# A nanobody against Thiomicrorhabdus acyl-CoA thioesterase

The target is acyl-CoA thioesterase from Thiomicrorhabdus: MNTYSEIYTVQKSDLDFLGHVNNKSYLDWMEKLAWSHAVSVGIDKPLQRKLNRILAIYEHQMRYLASSYEGDRIALKTWVGKRIGCCQRERFFEFVRLSDNKTVFEANSIYVCITLDSHRPKKIPQEFIDPYFQNQAEI

The starting nanobody is: QLQLVESGGGLVQAGGSMRLSCAASRNVTFNILGWHRQAPGKQRELVAKIQAHFPTYADSVKGRFTISRDNTKNTVYLQMNSLKVEDTAVYYCAALDPGSNTVYWGQGTQVTVSS

All structures and binding outcomes here are computational predictions, and none has been measured.

## The three CDR loops

The first step swaps T to K at position 29 of the binder (numbered sequentially), and is predicted to weaken binding. In CDR1, T29 rests against V96 on a target strand, while the variant cannot be placed reliably. A long, charged lysine probably suits this nonpolar contact poorly.

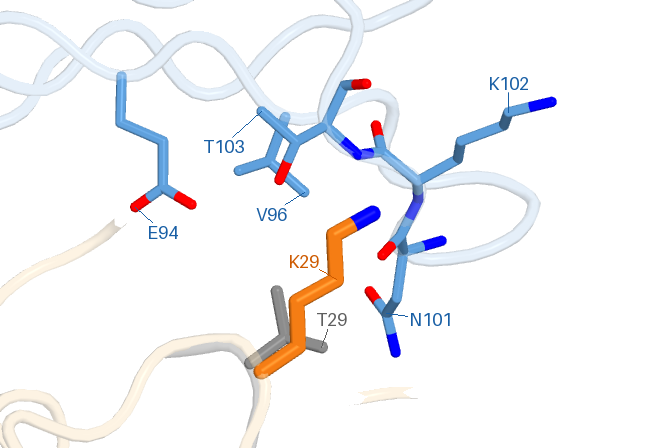
T (gray) to K (orange) at position 29, overlaid on the earlier pose, with target V96, N101 and T103 in blue. Each close-up shows one of several predicted models, with close polar atoms joined by dashes; the text goes by what most predictions agree on, which may be fewer bonds.

Swapping N to V at position 101, in CDR3, reduces predicted binding. The asparagine touches target A137 and hydrogen-bonds to its backbone. Valine's side chain cannot make that bond, which may be why no dependable pose emerges.

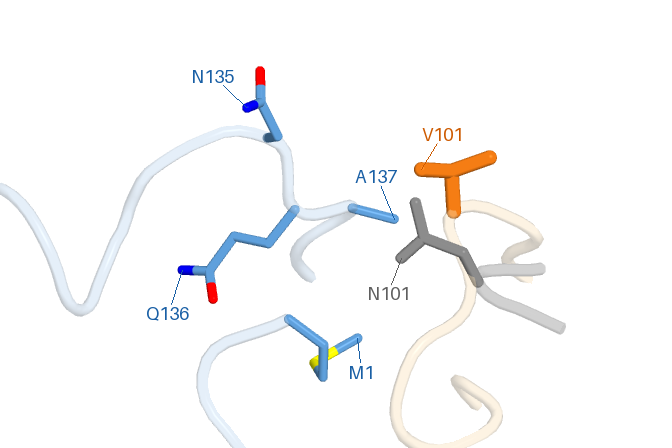
N to V at binder position 101, overlaid on the earlier pose near target N135, Q136 and A137.

With A to T at position 52, in CDR2, the design underperforms in silico. Alanine fits against target W79 and E94, where a branched side chain may lack room, though the variant's pose is uncertain.

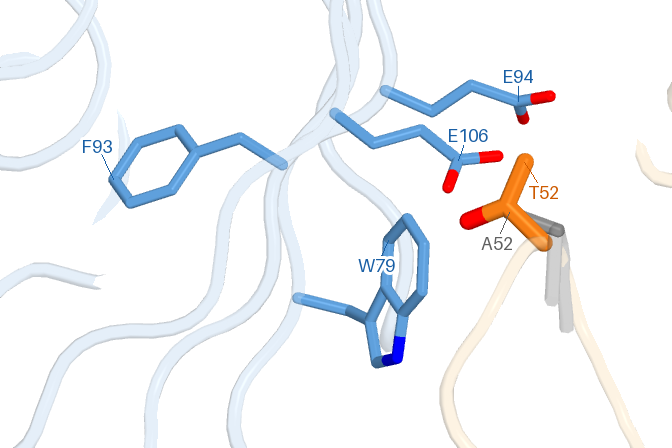
A to T at position 52, overlaid on the earlier pose beside target W79 and E94.

## CDR1 and the surroundings of target I139

Pairing L to K at position 33 with A to F at position 94 gives a poorer predicted binder. L33 only grazes the target's terminal I139, while A94 sits against it. The variant has no trustworthy pose, and either the new charge or the bulky ring could be responsible.

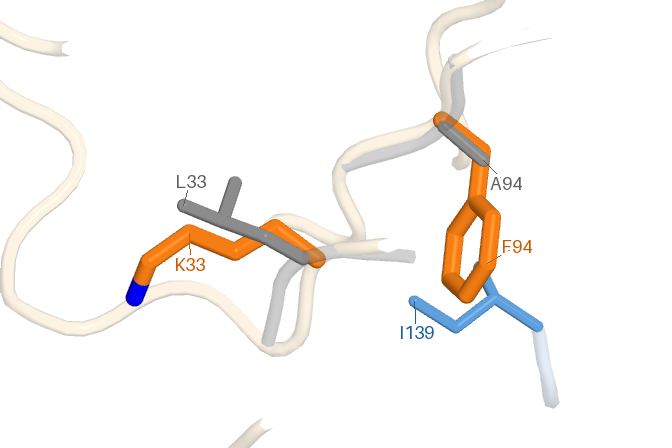
L to K at position 33 and A to F at position 94, overlaid on the earlier pose with target I139.

The next step combines F to L at position 30 with L to V at position 33, and predicted binding falls. F30 spreads across target A75, K77, V96 and L98. Both swaps shrink hydrophobic side chains, but the new contacts are unresolved and neither swap can be singled out.

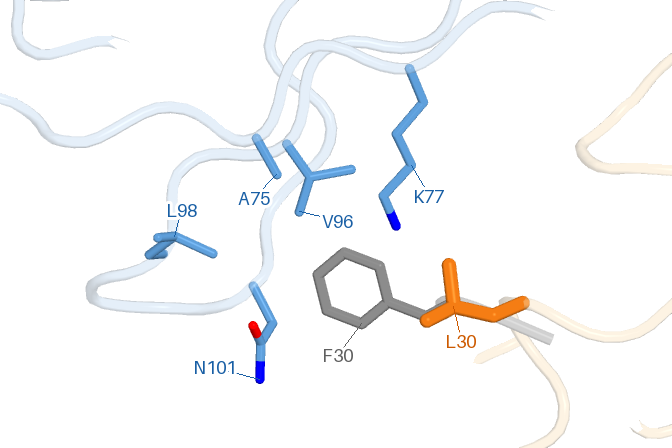
F to L at position 30, with target A75, K77, V96 and L98.

Changing I to D at position 32 makes the design less likely to bind, by the model. I32 makes a hydrophobic contact with target I139, and the variant finds no convincing placement. Burying a carboxylate there would probably be costly.

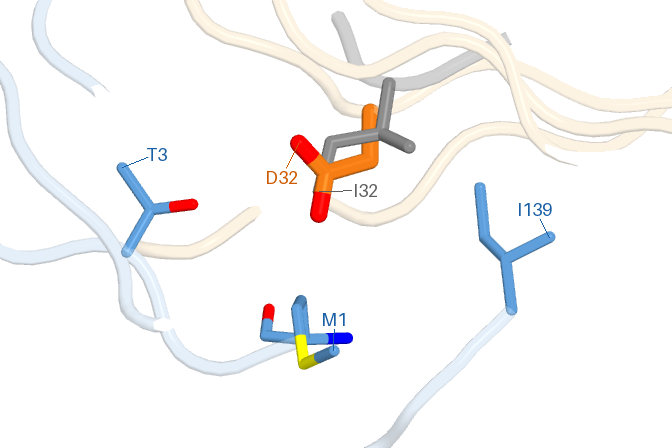
I to D at position 32, with target M1, T3 and I139.

The swap of I to M at position 32 also underperforms in silico, again without a reliable pose. Methionine is nonpolar, so the contact with target I139 seems to depend on isoleucine's shape as well as its hydrophobicity.

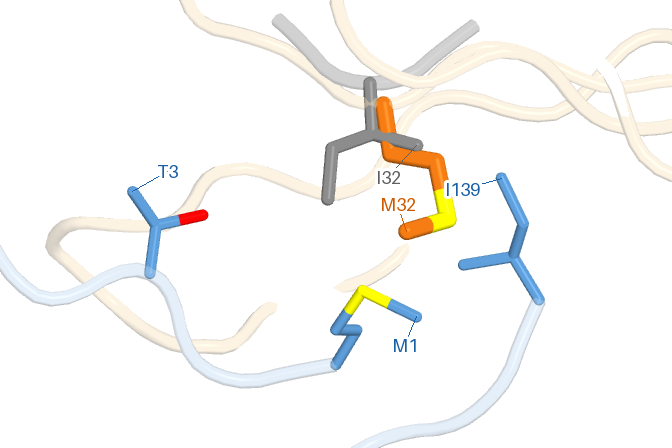
I to M at position 32, with target M1, T3 and I139.

With N to D at position 27 and F to S at position 30, predicted binding is essentially unchanged. N27's glancing touch on target N101 and F30's whole patch disappear, and neither new residue holds a steady contact. Binder T29 also leaves target V96, while binder N101 gains target Q136. The contacts do not explain why these losses cost so little. The starting nanobody remains the best design so far.

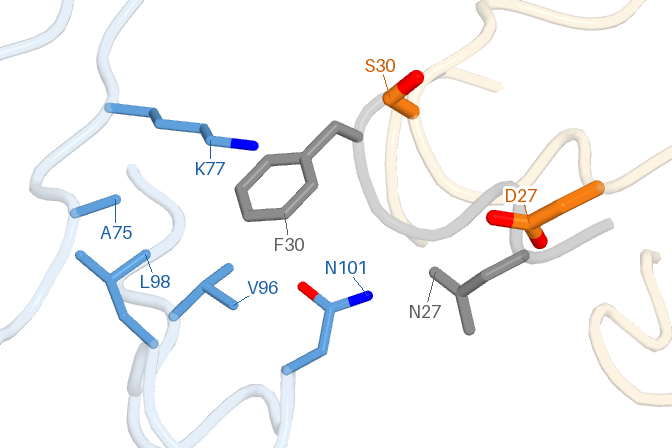
N to D at position 27 and F to S at position 30, with target A75, K77, V96, L98 and N101.

## The target's strands and C-terminal tail

Together, T to V at position 29 and H to S at position 53 are predicted to strengthen binding greatly. Valine has a methyl in place of threonine's hydroxyl, and it keeps target V96 while also reaching target N101. Serine retains histidine's hydrogen bond to target E106 with much less bulk. Elsewhere, binder N101 picks up target Q136. Either swap or both may supply the gain, and both are carried forward in the best design so far.

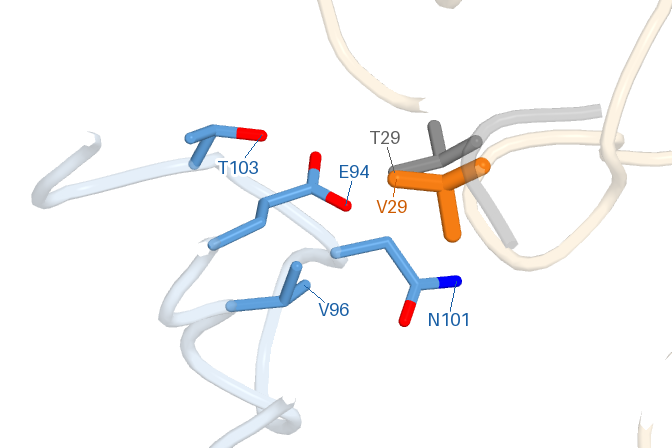
T to V at position 29, with target E94, V96, N101 and T103.

On this new background, A to L at position 94 with L to V at position 96 sharply reduces predicted binding. L94 only brushes target I139, against which alanine sat, and V96 keeps I139 but gives up target A137. Binder N101 loses its contacts with target Q136 and A137, including the bond to the A137 backbone. The pair appears to loosen CDR3's hold on the tail.

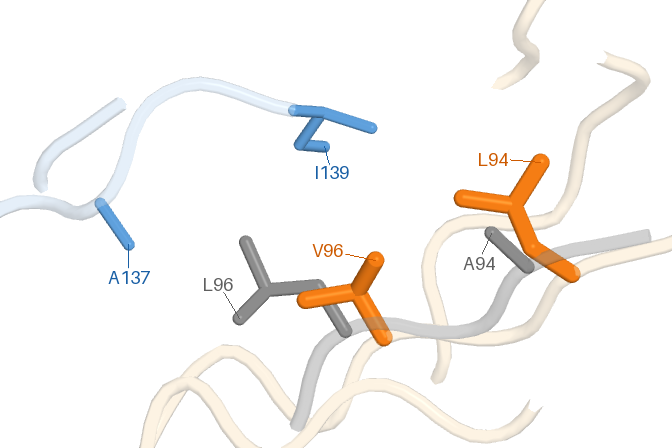
A to L at position 94 and L to V at position 96, with target A137 and I139.

Swapping S to N at position 53 yields a much poorer predicted binder. Serine hydrogen-bonds to target E106, whereas the variant's placement is unclear. Asparagine can also donate hydrogen bonds, and the larger histidine made this one, so geometry may matter more than size alone.

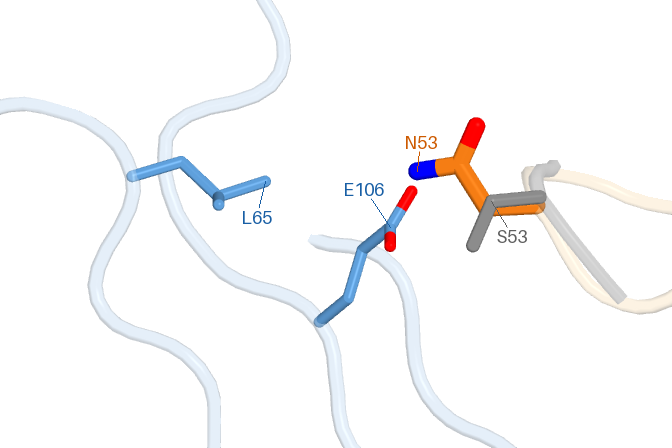
S to N at position 53, overlaid on the earlier pose with target L65 and E106.

After F to Q at position 54, the design is far less likely to bind, by the model. The phenyl ring lies across target W79, F92, E106 and N108. Glutamine gives no credible pose, plausibly because a flexible amide cannot replace a ring against two aromatic partners.

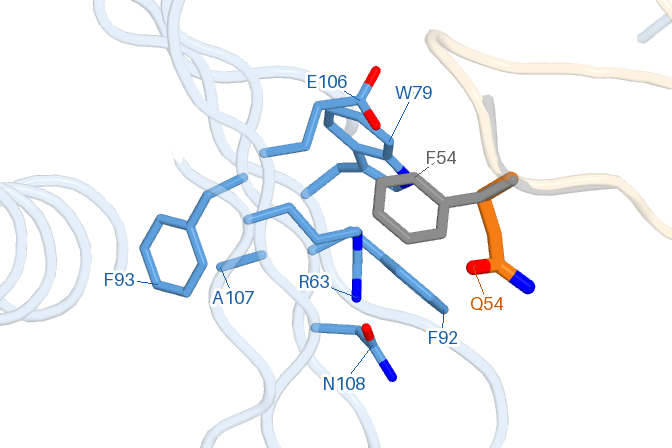
F to Q at position 54, overlaid on the earlier pose with target W79, F92, E106 and N108.

Combining Q to L at position 51 with A to H at position 52 underperforms badly in silico. Q51 hydrogen-bonds to target T3 and W79, and A52 nestles against target W79 and E94. The new pose is unresolved, but leucine's side chain cannot form those bonds and histidine may crowd the alanine site.

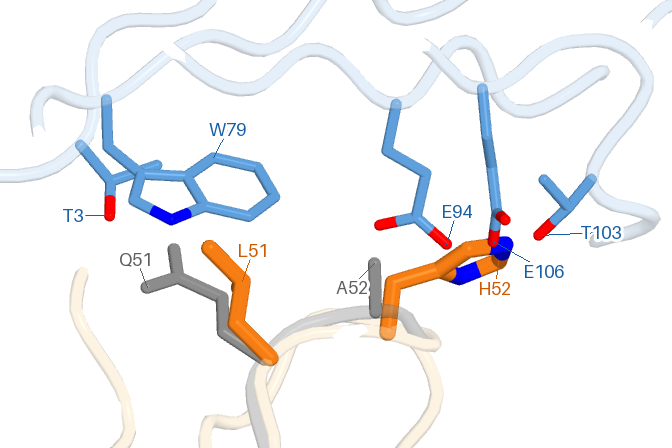
Q to L at position 51 and A to H at position 52, overlaid on the earlier pose with target T3, W79 and E94.

Changing V to F at position 29 is predicted to weaken binding severely. Valine fits against target V96 and N101, while the variant cannot be positioned with confidence. Taken with the lysine result, this suggests that the site has room only for a compact side chain.

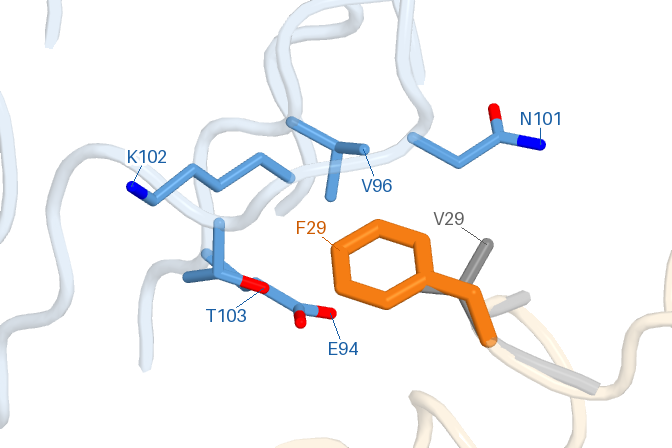
V to F at position 29, overlaid on the earlier pose with target V96, N101 and T103.

With N to Q at binder position 101, predicted binding drops steeply. Asparagine now bonds to the backbone of target N135 and A137 and touches Q136 and A137. Glutamine leaves the pose in doubt, perhaps because its extra methylene carries the same amide out of alignment.

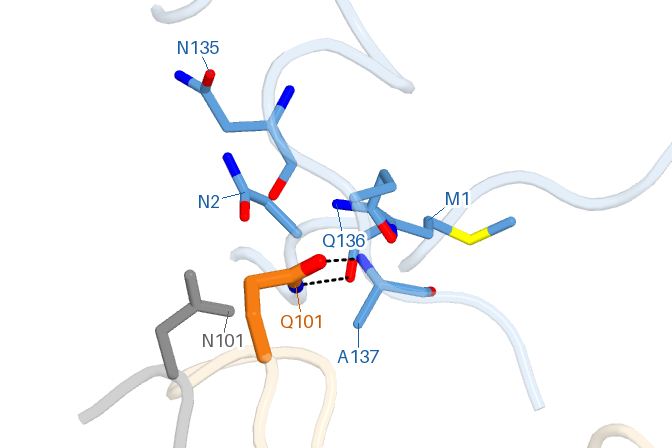
N to Q at binder position 101, with target N135, Q136 and A137.

## CDR2 against target W79 and E106

The step pairing Q to L at position 51 with S to R at position 53 reduces predicted binding. Leucine touches target M1 and W79 but forfeits the hydrogen bonds to T3 and W79. Arginine trades serine's hydrogen bond for a salt bridge with target E106, yet lies near the positive target R63. CDR1 rearranges too: the V29 backbone bonds to target K77, and F30 leaves target K77, V96 and L98 for S5 and I7. The salt bridge apparently does not make up for the other changes.

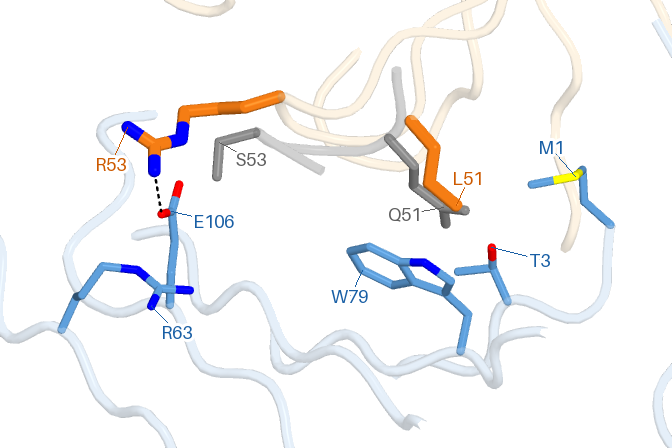
Q to L at position 51 and S to R at position 53, with target M1, T3, R63, W79 and E106.

Swapping S to T at position 53 makes a far poorer predicted binder. Threonine retains the hydroxyl that serine offers target E106, but no secure pose results. Its branching methyl may keep that hydroxyl from lining up.

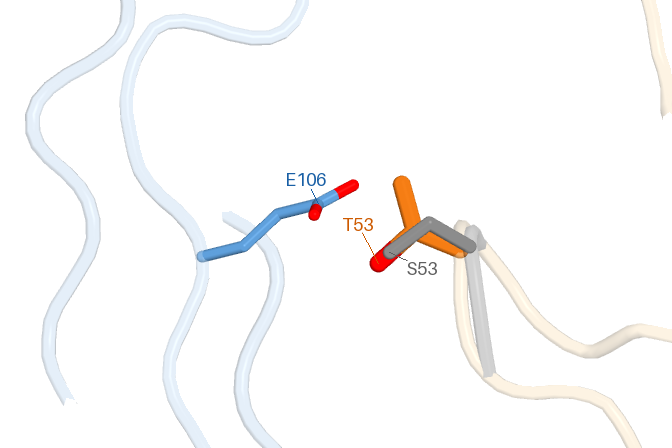
S to T at position 53, overlaid on the earlier pose with target E106.

With F to W at position 54, the variant outperforms the best design so far in silico. Tryptophan keeps target W79, F92, E106 and N108 and adds A107. Its larger ring system probably covers this strand surface more fully, and the swap is kept.

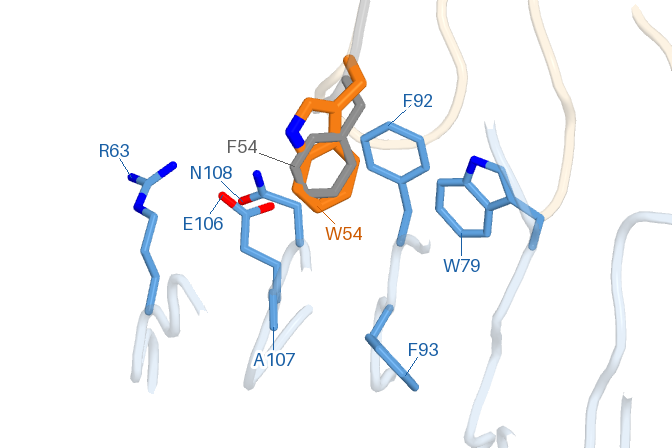
F to W at position 54, with target W79, F92, E106, A107 and N108.

## The whole interface

The best design overall carries V29, S53 and W54, and is a much better predicted binder than the start, with a confidently modelled interface.

Its sequence is: QLQLVESGGGLVQAGGSMRLSCAASRNVVFNILGWHRQAPGKQRELVAKIQASWPTYADSVKGRFTISRDNTKNTVYLQMNSLKVEDTAVYYCAALDPGSNTVYWGQGTQVTVSS

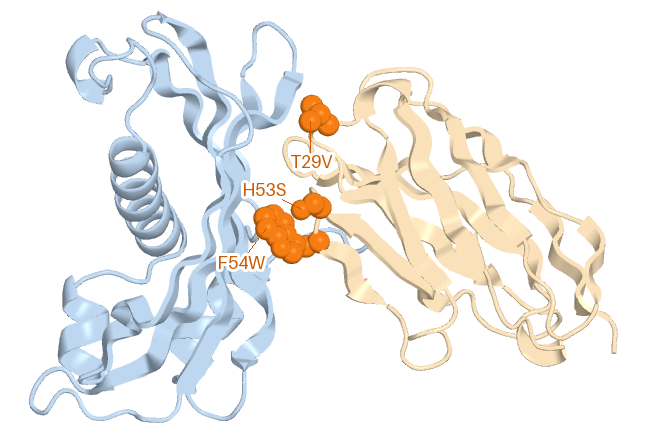
The final complex, with the target pale blue, the binder pale orange and side chains that differ from the start as orange spheres.

On the target's strands, the predictions favor a broad aromatic at binder position 54, with tryptophan ahead of phenylalanine. Beside it they favor serine at 53 for target E106, a small alanine at 52, and glutamine at 51 for hydrogen bonds to target T3 and W79, although Q51 is only ever changed alongside another residue. Position 29 suits a compact side chain such as valine against target V96. Binder F30 covers a neighboring patch, but its importance is unsettled.

At the target's tail, the predictions favor asparagine at binder position 101 to bond with the backbone, and isoleucine at 32 against target I139. They also favor keeping the binder's A94 and L96 around that same residue.

The changes to avoid, by the model, are long or bulky side chains at 29, branching at 52 or 53, asparagine at 53, loss of the ring at 54, and negative charge at 32. Even close chemical relatives at 32, 53 and 101 lower predicted binding, so this target appears to ask for a precise shape as well as suitable chemistry.